# Editing a minibinder against the lactose-specific EIIA component

The binder covers a helical surface on the PTS system lactose-specific EIIA component from Bacillota, where aromatic and aliphatic side chains lie among histidines and charged residues. It is a 75-residue minibinder that meets this surface with two helices joined by a loop.

Target sequence: MVKKEEIQSMAFMIISYAGSSFDHFYKSIECARTGDFDSAEREMTLGKEDLKKAHESQTDMLSAETKNEDIPFSIIMTHAQDHLTMAILTERMAKEFVCLYRERGEDRKNG

Starting binder: SMTLAERKAKRRKRIDRNIKLIEYYIKLAKKRIKQFENAKFASNELEKTILAQHRYGLEKLQNRLAMLRELRAGN

The predicted pose of the binder on its target:
């Protein structure tokens, strides 16, 4: 039997990993903006690793959720899913920003 | 074999698509924050933290939109 506190801990784990991945992707964008593409790729890799852990934690939490209808749990689960959605969007955006800043740099060097 | 003009035109289209995507997510984020506010979702520290995290996410989306618009103007 999975306790309510354990399910809430799983939700916080998703929030933590998704938040960490989001910050890494955001930093990747900042590195790319300043032309530091080596750091941008490193931050992208770190963000992807954290995002994978967030996905794994979400799977674990959804598997445990079926026997709990607590309103605070439902709110925490919604919040965790929102964080995961934002991290996924940020990964996609970071990849695009790195490409855009690389292309801008190449155009400035006369293509 | 694309010219500089052709590369810039394709890049402008990519930027415009990303602007639309981010504008959509900004709308969703504002709606979610409004839902929390309407429900008086700030009665304890957990709820306050959750709401603050949503507001932080919105701020970062708005920052990304500004960055895309800057890239658009320079392209």
């Amino acid at each position: 039997m999975v306790k309510k506190e354990e399910i809430q801990s799983m939700a916080f784990m998703i929030i933590s990993y998704a938040g960490s991945s989001f910050d890494h992707f955001y930093k990747s964008i900042e590195c790319a903006r300043t032309g530091d593409f080596d750091s941008a790729e490193r931050e992208m890799t770190l963000g992807k690793e954290d995002l994978k852990k967030a996905h794994e934690s979400q799977t674990d939490m959804l598997s445990a959720e079926t026997k709990n209808e607590d309103i605070p749990f439902s709110i925490i689960m919604t919040h965790a899913q929102d964080h995961l959605t934002m991290a996924i969007l940020t990964e996609r955006m970071a990849k695009e920003f790195v490409c855009l800043y690389r292309e801008r740099g190449e155009d400035r060097k006369n293509g | 074999s694309m010219t500089l003009a052709e590369r810039k035109a394709k890049r402008r289209k990519r930027i415009d698509r990303n602007i639309k995507l981010i504008e959509y997510y900004i709308k969703l984020a504002k709606k979610r924050i409004k839902q929390f506010e309407n429900a008086k979702f700030a009665s304890n520290e957990l709820e306050k933290t959750i709401l603050a995290q949503h507001r932080y996410g919105l701020e970062k989306l708005q920052n990304r939109l500004a960055m895309l618009r800057e890239l658009r103007a320079g392209n």

All structures and outcomes here come from computation, with no affinity measured. Each mutant is made from, and compared with, the incumbent, the best design so far. Target residues are labelled as such, and all others belong to the binder.

## p.Arg11Gly, p.Arg32Asn and p.Ile50Leu

Per the model, these edits probably impair recognition of the target severely. In the incumbent, Arg11 forms salt bridges with target Glu103 and Asp107, Arg32 pairs with target Asp82, and Ile50 rests on target His79. The mutant cannot be placed reliably. Losing positive charges at both ends of helix 1 is a plausible cause, and glycine may loosen the helix, but no edit is isolated.

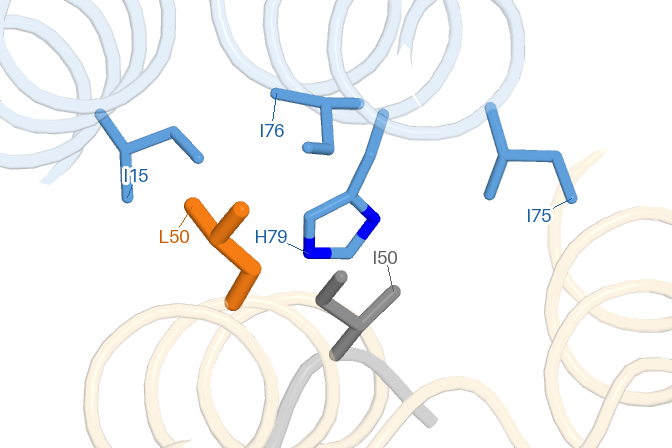
The p.Ile50Leu site, with the old side chain gray, the new one orange, and target Ile15, Ile75, Ile76 and His79 blue. Only one of the repeated predictions is pictured each time, with dashes for its possible hydrogen bonds; the text follows the consensus of the predictions, so the two can differ.

## p.Gln53Glu

The p.Gln53Glu mutant's predicted engagement with the target likely remains steady. Glutamate keeps the hydrogen bonds from this helix 2 position to target His79 and His83, though packing against the latter lapses. Nearby, His54 switches its hydrogen bond from target His79 to target Asp82. Amide and carboxylate can both accept hydrogen bonds, which may explain the tolerance. The edit is not kept.

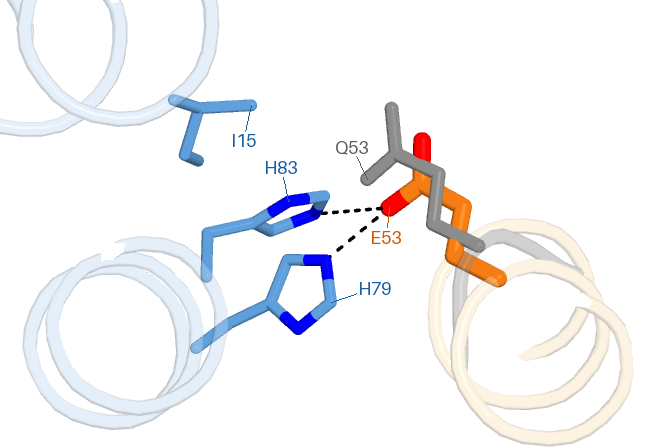
The p.Gln53Glu site beside target Ile15, His79 and His83.

## p.Ile50Val

The edit p.Ile50Val probably makes no difference to modelled binding. Valine is a carbon shorter but still lies against target His79, so the smaller branched side chain seems sufficient at this point on helix 2. The incumbent keeps Ile50.

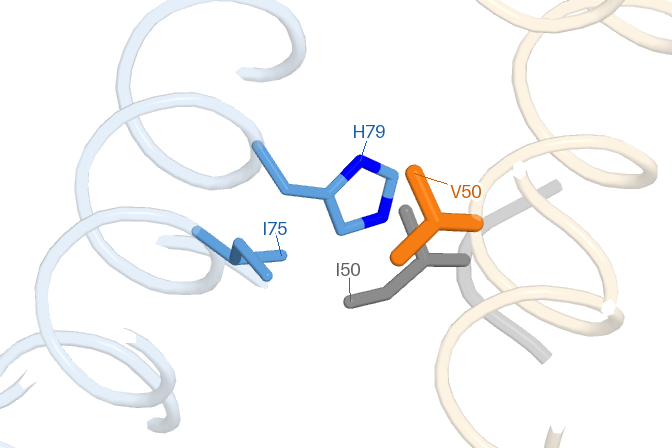
The p.Ile50Val site with target Ile75 and His79.

## p.Leu21Phe, p.Leu68Val and p.Leu71Phe

There is reason to expect that these edits make binding to the target much weaker. In the incumbent, Leu21 meets target Leu89, Leu68 meets target Phe97, and Leu71 nestles among target Phe97, Leu100, Tyr101 and Arg104. No dependable arrangement emerges for the mutant. All the replacements are hydrophobic, which suggests a problem of shape, perhaps rigid rings crowding spaces that suit leucine. The leucines stay.

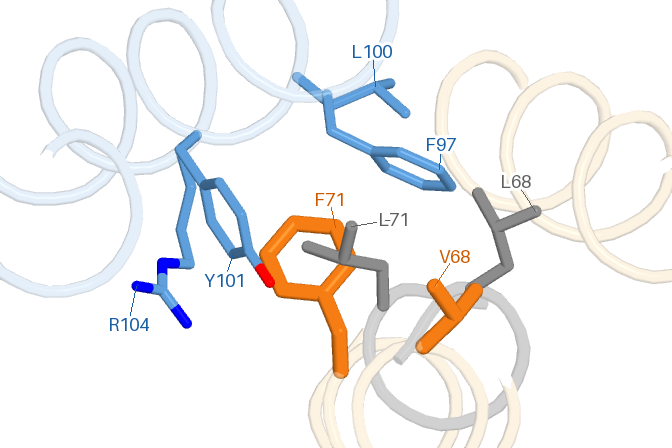
The p.Leu71Phe and p.Leu68Val sites with target Phe97, Leu100, Tyr101 and Arg104.

## p.Leu71Met

Per the model, p.Leu71Met probably impairs recognition of the target. Near the end of helix 2, methionine still touches target Phe97, Leu100 and Tyr101 but loses target Arg104. The salt bridge from Arg11 to target Glu103 also disappears. Branched leucine may fill this site better than a flexible, unbranched chain, and it is retained.

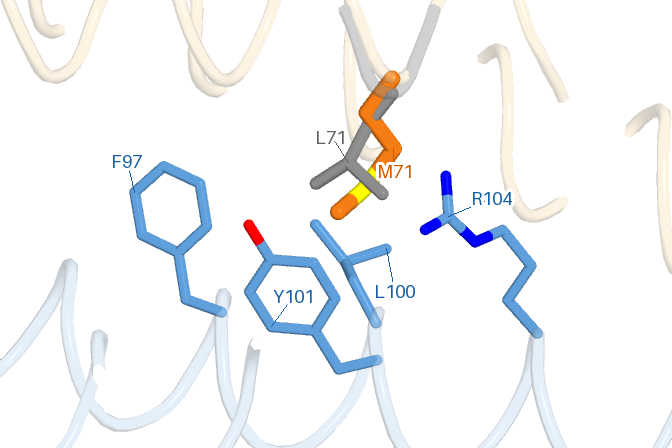
The p.Leu71Met site among target Phe97, Leu100, Tyr101 and Arg104.

## p.Arg11Met, p.Leu46Val and p.Tyr56Phe

This mutant's computed engagement with the target likely fades sharply. Met11 preserves packing against target Leu100 and Glu103 but cannot form arginine's salt bridges. Val46 loses hold of target Phe12 and Ile76, and Phe56 only grazes target Phe22, where tyrosine sits snugly. Lost charge pairing and thinner packing may both contribute. The incumbent stands.

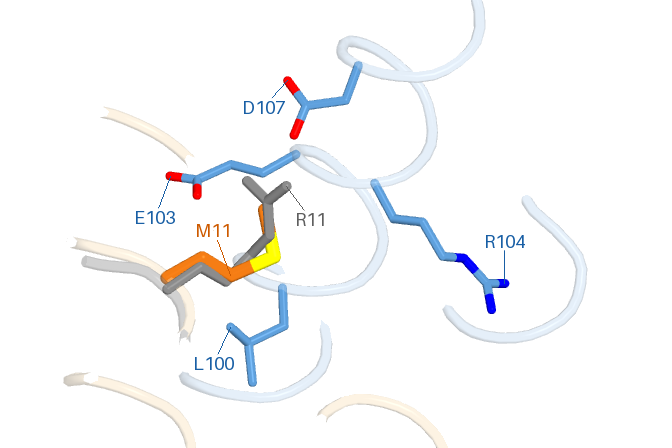
The p.Arg11Met site facing target Leu100, Glu103, Arg104 and Asp107.

## p.Arg14Thr

The edit p.Arg14Thr probably impairs predicted binding by a wide margin. Arg14 extends from helix 1 to form salt bridges with target Glu96 and Glu103, whereas the mutant has no trustworthy placement. This lone edit suggests that the acidic patch needs a long, positive side chain, although threonine's poor fit in helices may add to the cost. Arg14 stays.

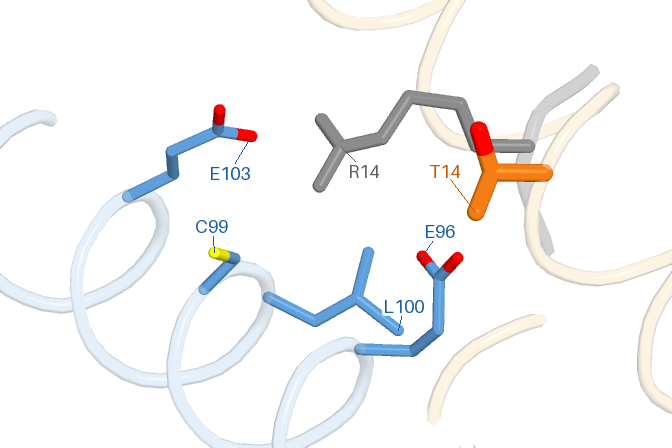
The p.Arg14Thr site with target Glu96, Cys99, Leu100 and Glu103.

## p.Ile15Ala, p.Lys60Met and p.Leu71Lys

There is reason to expect that this combination makes binding far weaker. In the incumbent, Ile15 and Leu71 both touch target Leu100, and Lys60 lies against target Phe22 and Tyr26. The mutant's position is too uncertain to assign contacts. Shrinking Ile15 and putting a charge at position 71 could spoil the same hydrophobic patch, but the individual effects are unresolved. None is kept.

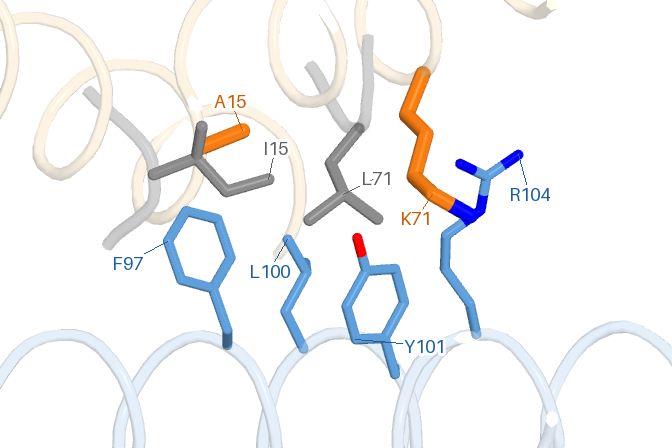
The p.Leu71Lys and p.Ile15Ala sites near target Phe97, Leu100, Tyr101 and Arg104.

## p.His54Ser

Per the model, p.His54Ser probably enhances recognition of the target. On helix 2, His54 hydrogen-bonds to target His79 and presses against it and target Asp82. Serine merely brushes that histidine, and Arg64 loses its packing with target Tyr26. These losses do not explain the gain, though relief of crowding is one possibility. The mutant becomes the incumbent.

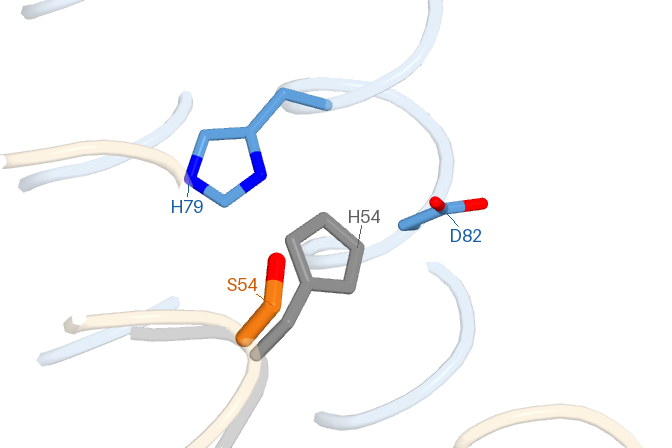
The p.His54Ser site beside target His79 and Asp82.

## p.Phe41Ala

The p.Phe41Ala mutant's modelled engagement likely holds steady. Removing the ring from the loop ends its contact with target Ile75. Phe36 takes up that contact, and Arg32 settles against target Thr78 and Asp82, which may compensate. The incumbent keeps Phe41.

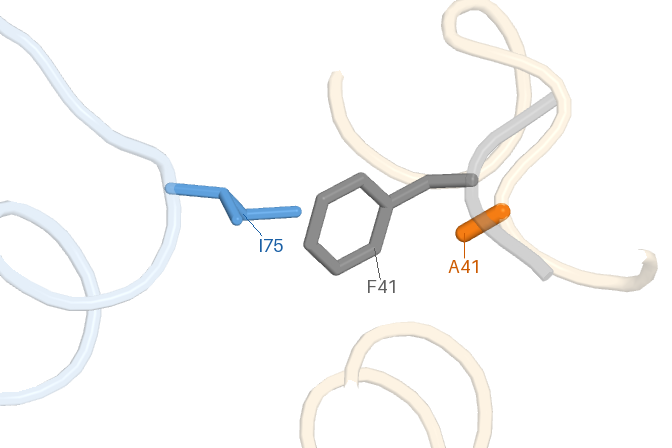
The p.Phe41Ala site with target Ile75.

## p.Asn18Leu, p.Ser54Glu and p.Arg64Met

Together these edits probably improve predicted binding. Arg64 hydrogen-bonds to target Thr90 and touches target Phe97, while Met64 gives up the hydrogen bond and spreads across target Tyr26, Ile29, Met93 and Phe97. Position 18 moves from target Met93 to target Phe97 on becoming leucine. Glu54 brings a negative charge close to target Asp82, and Arg14 loses its bridge to target Glu96.

Better hydrophobic coverage plausibly outweighs these electrostatic costs, though no single edit can take the credit. All three enter the incumbent.

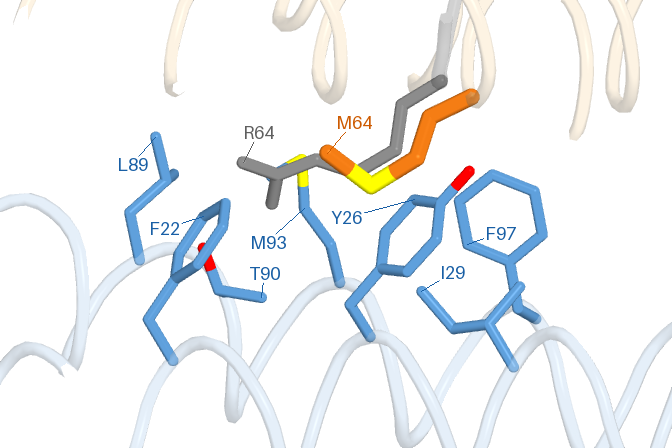
The p.Arg64Met site with surrounding target residues, including Tyr26, Ile29, Thr90, Met93 and Phe97.

## p.Asn44Thr

There is reason to expect that p.Asn44Thr makes binding neither stronger nor weaker. This loop position has no persistent contact with the target as either asparagine or threonine, consistent with a neutral exchange of small polar residues. The edit is dropped.

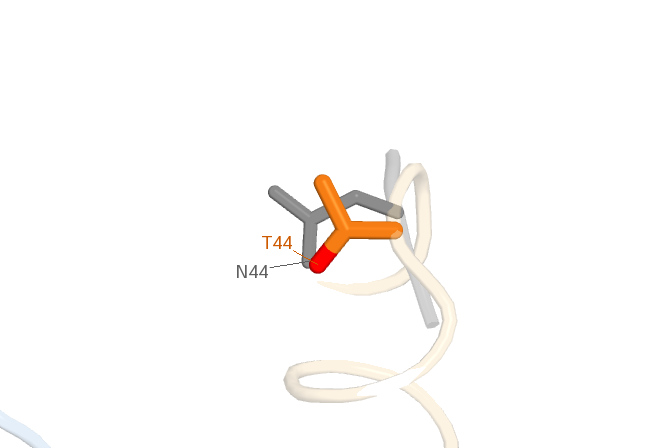
The p.Asn44Thr site, with no target residue near enough to draw.

## p.Arg14Ser, p.Lys60Glu and p.Leu61Lys

Per the model, these edits probably impair recognition greatly. Ser14 hydrogen-bonds to target Glu96 but loses arginine's bridge to target Glu103. Glu60 only skims target Phe22 and Met86, where lysine lies along the rings of target Phe22 and Tyr26. Lys61 keeps leucine's contact with target Met86 and adds a bridge to target Asp82.

The binder shifts, and Arg11 trades target Asp107 for target Glu96. The new charge pairs apparently cannot make up for the original arrangement, and the incumbent stands.

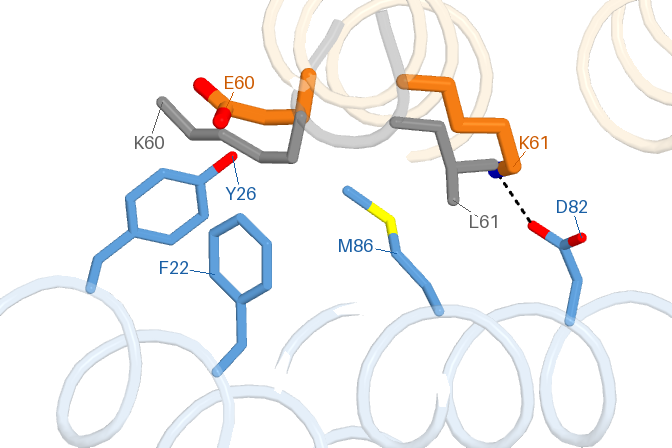
The p.Lys60Glu and p.Leu61Lys sites, with the old binder overlaid on the new pose, near target Phe22, Tyr26, Asp82 and Met86.

## p.Ile22Met, p.Leu46Glu and p.Glu54Ser

This mutant's predicted engagement with the target likely intensifies. Met22 keeps isoleucine's contact with target Met93 but not target Phe97, and Glu46 hardly reaches target Phe12, on which leucine rests. Restoring Ser54 removes the like charge beside target Asp82. Elsewhere, Arg32 gains packing with target Thr78 and Asp82, and Leu21 with target Arg92. Relief of repulsion is a reasonable explanation, though it is not tested alone. All three edits carry forward.

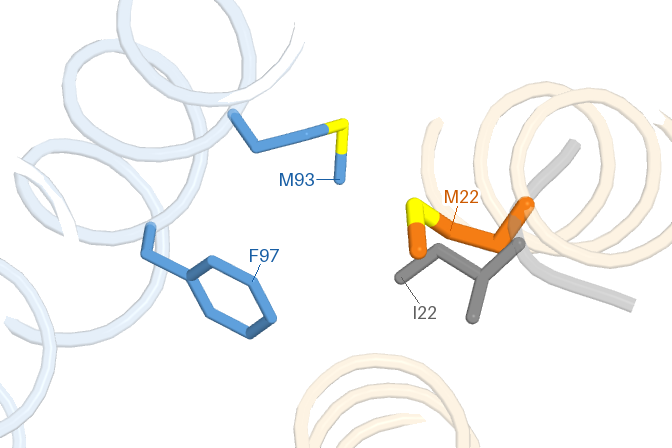
The p.Ile22Met site with target Met93 and Phe97.

## p.Arg11Tyr, p.Tyr25Val and p.Glu46Trp

These edits probably impair computed binding. Tyr11 retains packing and hydrogen-bonds to the backbone of target Leu100, but forfeits the bridges to target Glu103 and Asp107. Val25 still meets target Leu89, while Leu21 loses target Leu89 and Arg92. Trp46 adds broad contact with target Phe12, Ile15 and Ile76, seemingly too little to offset the losses along helix 1. The incumbent is unchanged.

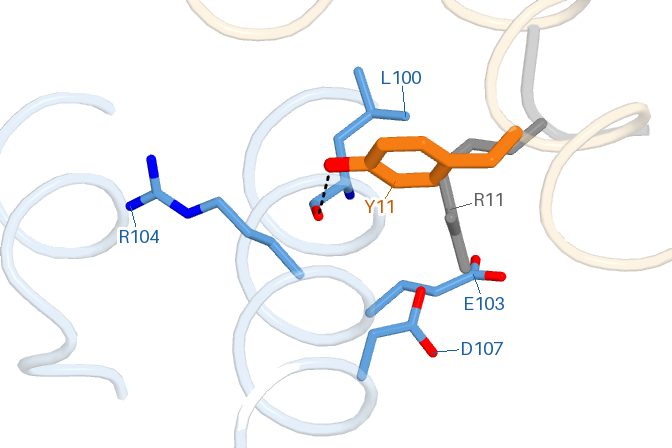
The p.Arg11Tyr site facing target Leu100, Glu103, Arg104 and Asp107.

## p.Arg7Asp

There is reason to expect that p.Arg7Asp leaves binding about as strong as before. Early in helix 1, the incumbent's Arg7 has only a glancing contact with target Asp107, and aspartate makes no lasting contact. The position seems peripheral enough to tolerate charge reversal. Arg7 stays.

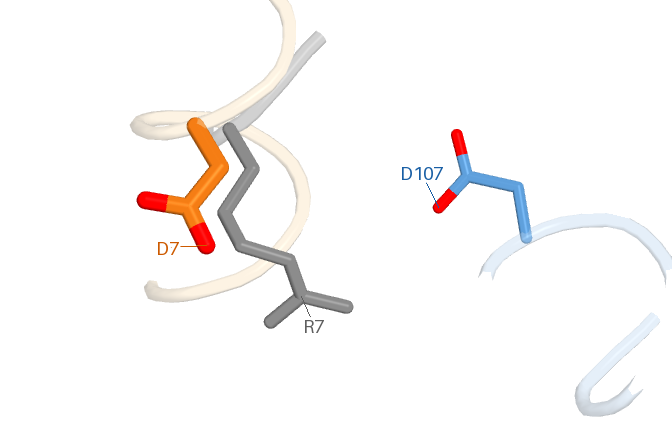
The p.Arg7Asp site with target Asp107.

## p.Leu21Ile, p.Gln53Ser and p.Leu68Val

Per the model, these edits probably leave recognition of the target intact. Ile21 loses target Arg92 and scarcely meets target Leu89. Ser53 keeps the hydrogen bond to target His79 but not target His83, and Val68 keeps target Phe97 but not target Met93. Compensation may come from Leu18 and Met22 settling onto target Phe97, and from Arg14 regaining target Glu96. The edits are not adopted.

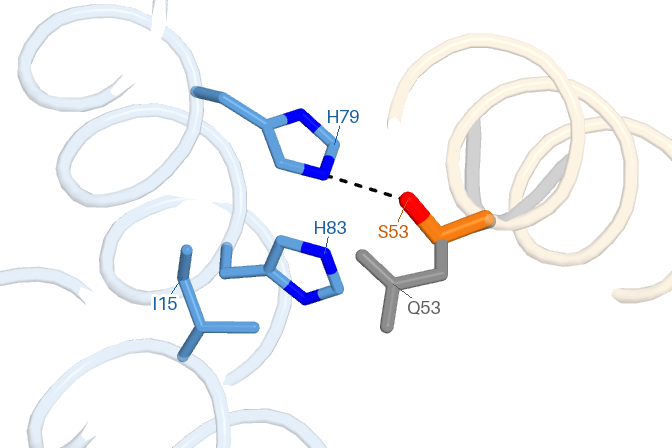
The p.Gln53Ser site beside target Ile15, His79 and His83.

## The resulting design and the target's preferences

The best design is the incumbent formed by p.Ile22Met, p.Leu46Glu and p.Glu54Ser. It differs from the start by p.Asn18Leu, p.Ile22Met, p.Leu46Glu, p.His54Ser and p.Arg64Met. Its predicted binding is far better than the starting binder's, and its interface is modelled with confidence.

Final binder: SMTLAERKAKRRKRIDRLIKLMEYYIKLAKKRIKQFENAKFASNEEEKTILAQSRYGLEKLQNMLAMLRELRAGN

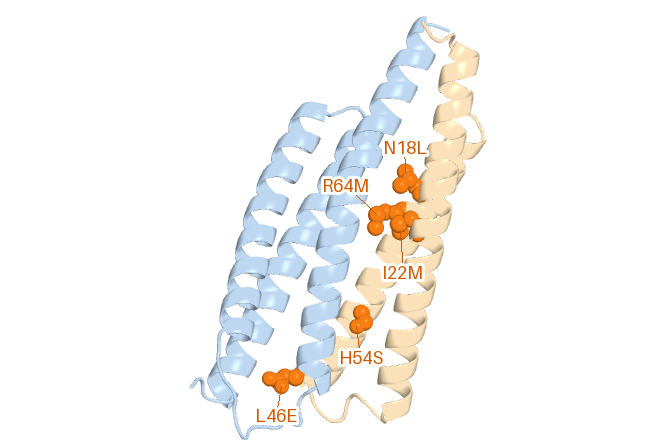
The whole final complex, with the target pale blue, the binder pale orange, and side chains that differ from the start as orange spheres.

The predictions favor long, positive side chains on helix 1, with Arg11 facing target Glu103 and Asp107, Arg14 facing target Glu103, and Arg32 facing target Asp82. Every mutant that replaces one of these fares worse, although only Arg14 is tested alone.

They also favor hydrophobic cover over target Met93, Phe97 and Leu100, supplied by Ile15, Leu18, Met22, Met64, Met67, Leu68 and Leu71. Shape appears to matter at position 71, where even methionine falls short of leucine. Lys60 against the target's aromatic rings and Leu61 against target Met86 look worth keeping, on evidence from combined edits only.

Near target His79, Asp82 and His83, the preference is for a small serine at position 54 and a hydrogen-bonding side chain at position 53. Binder positions 7, 41, 44 and 50 each tolerate a single edit. The changes to avoid are those that strip the main arginines or put a ring or charge at position 71, and probably also an acid beside target Asp82.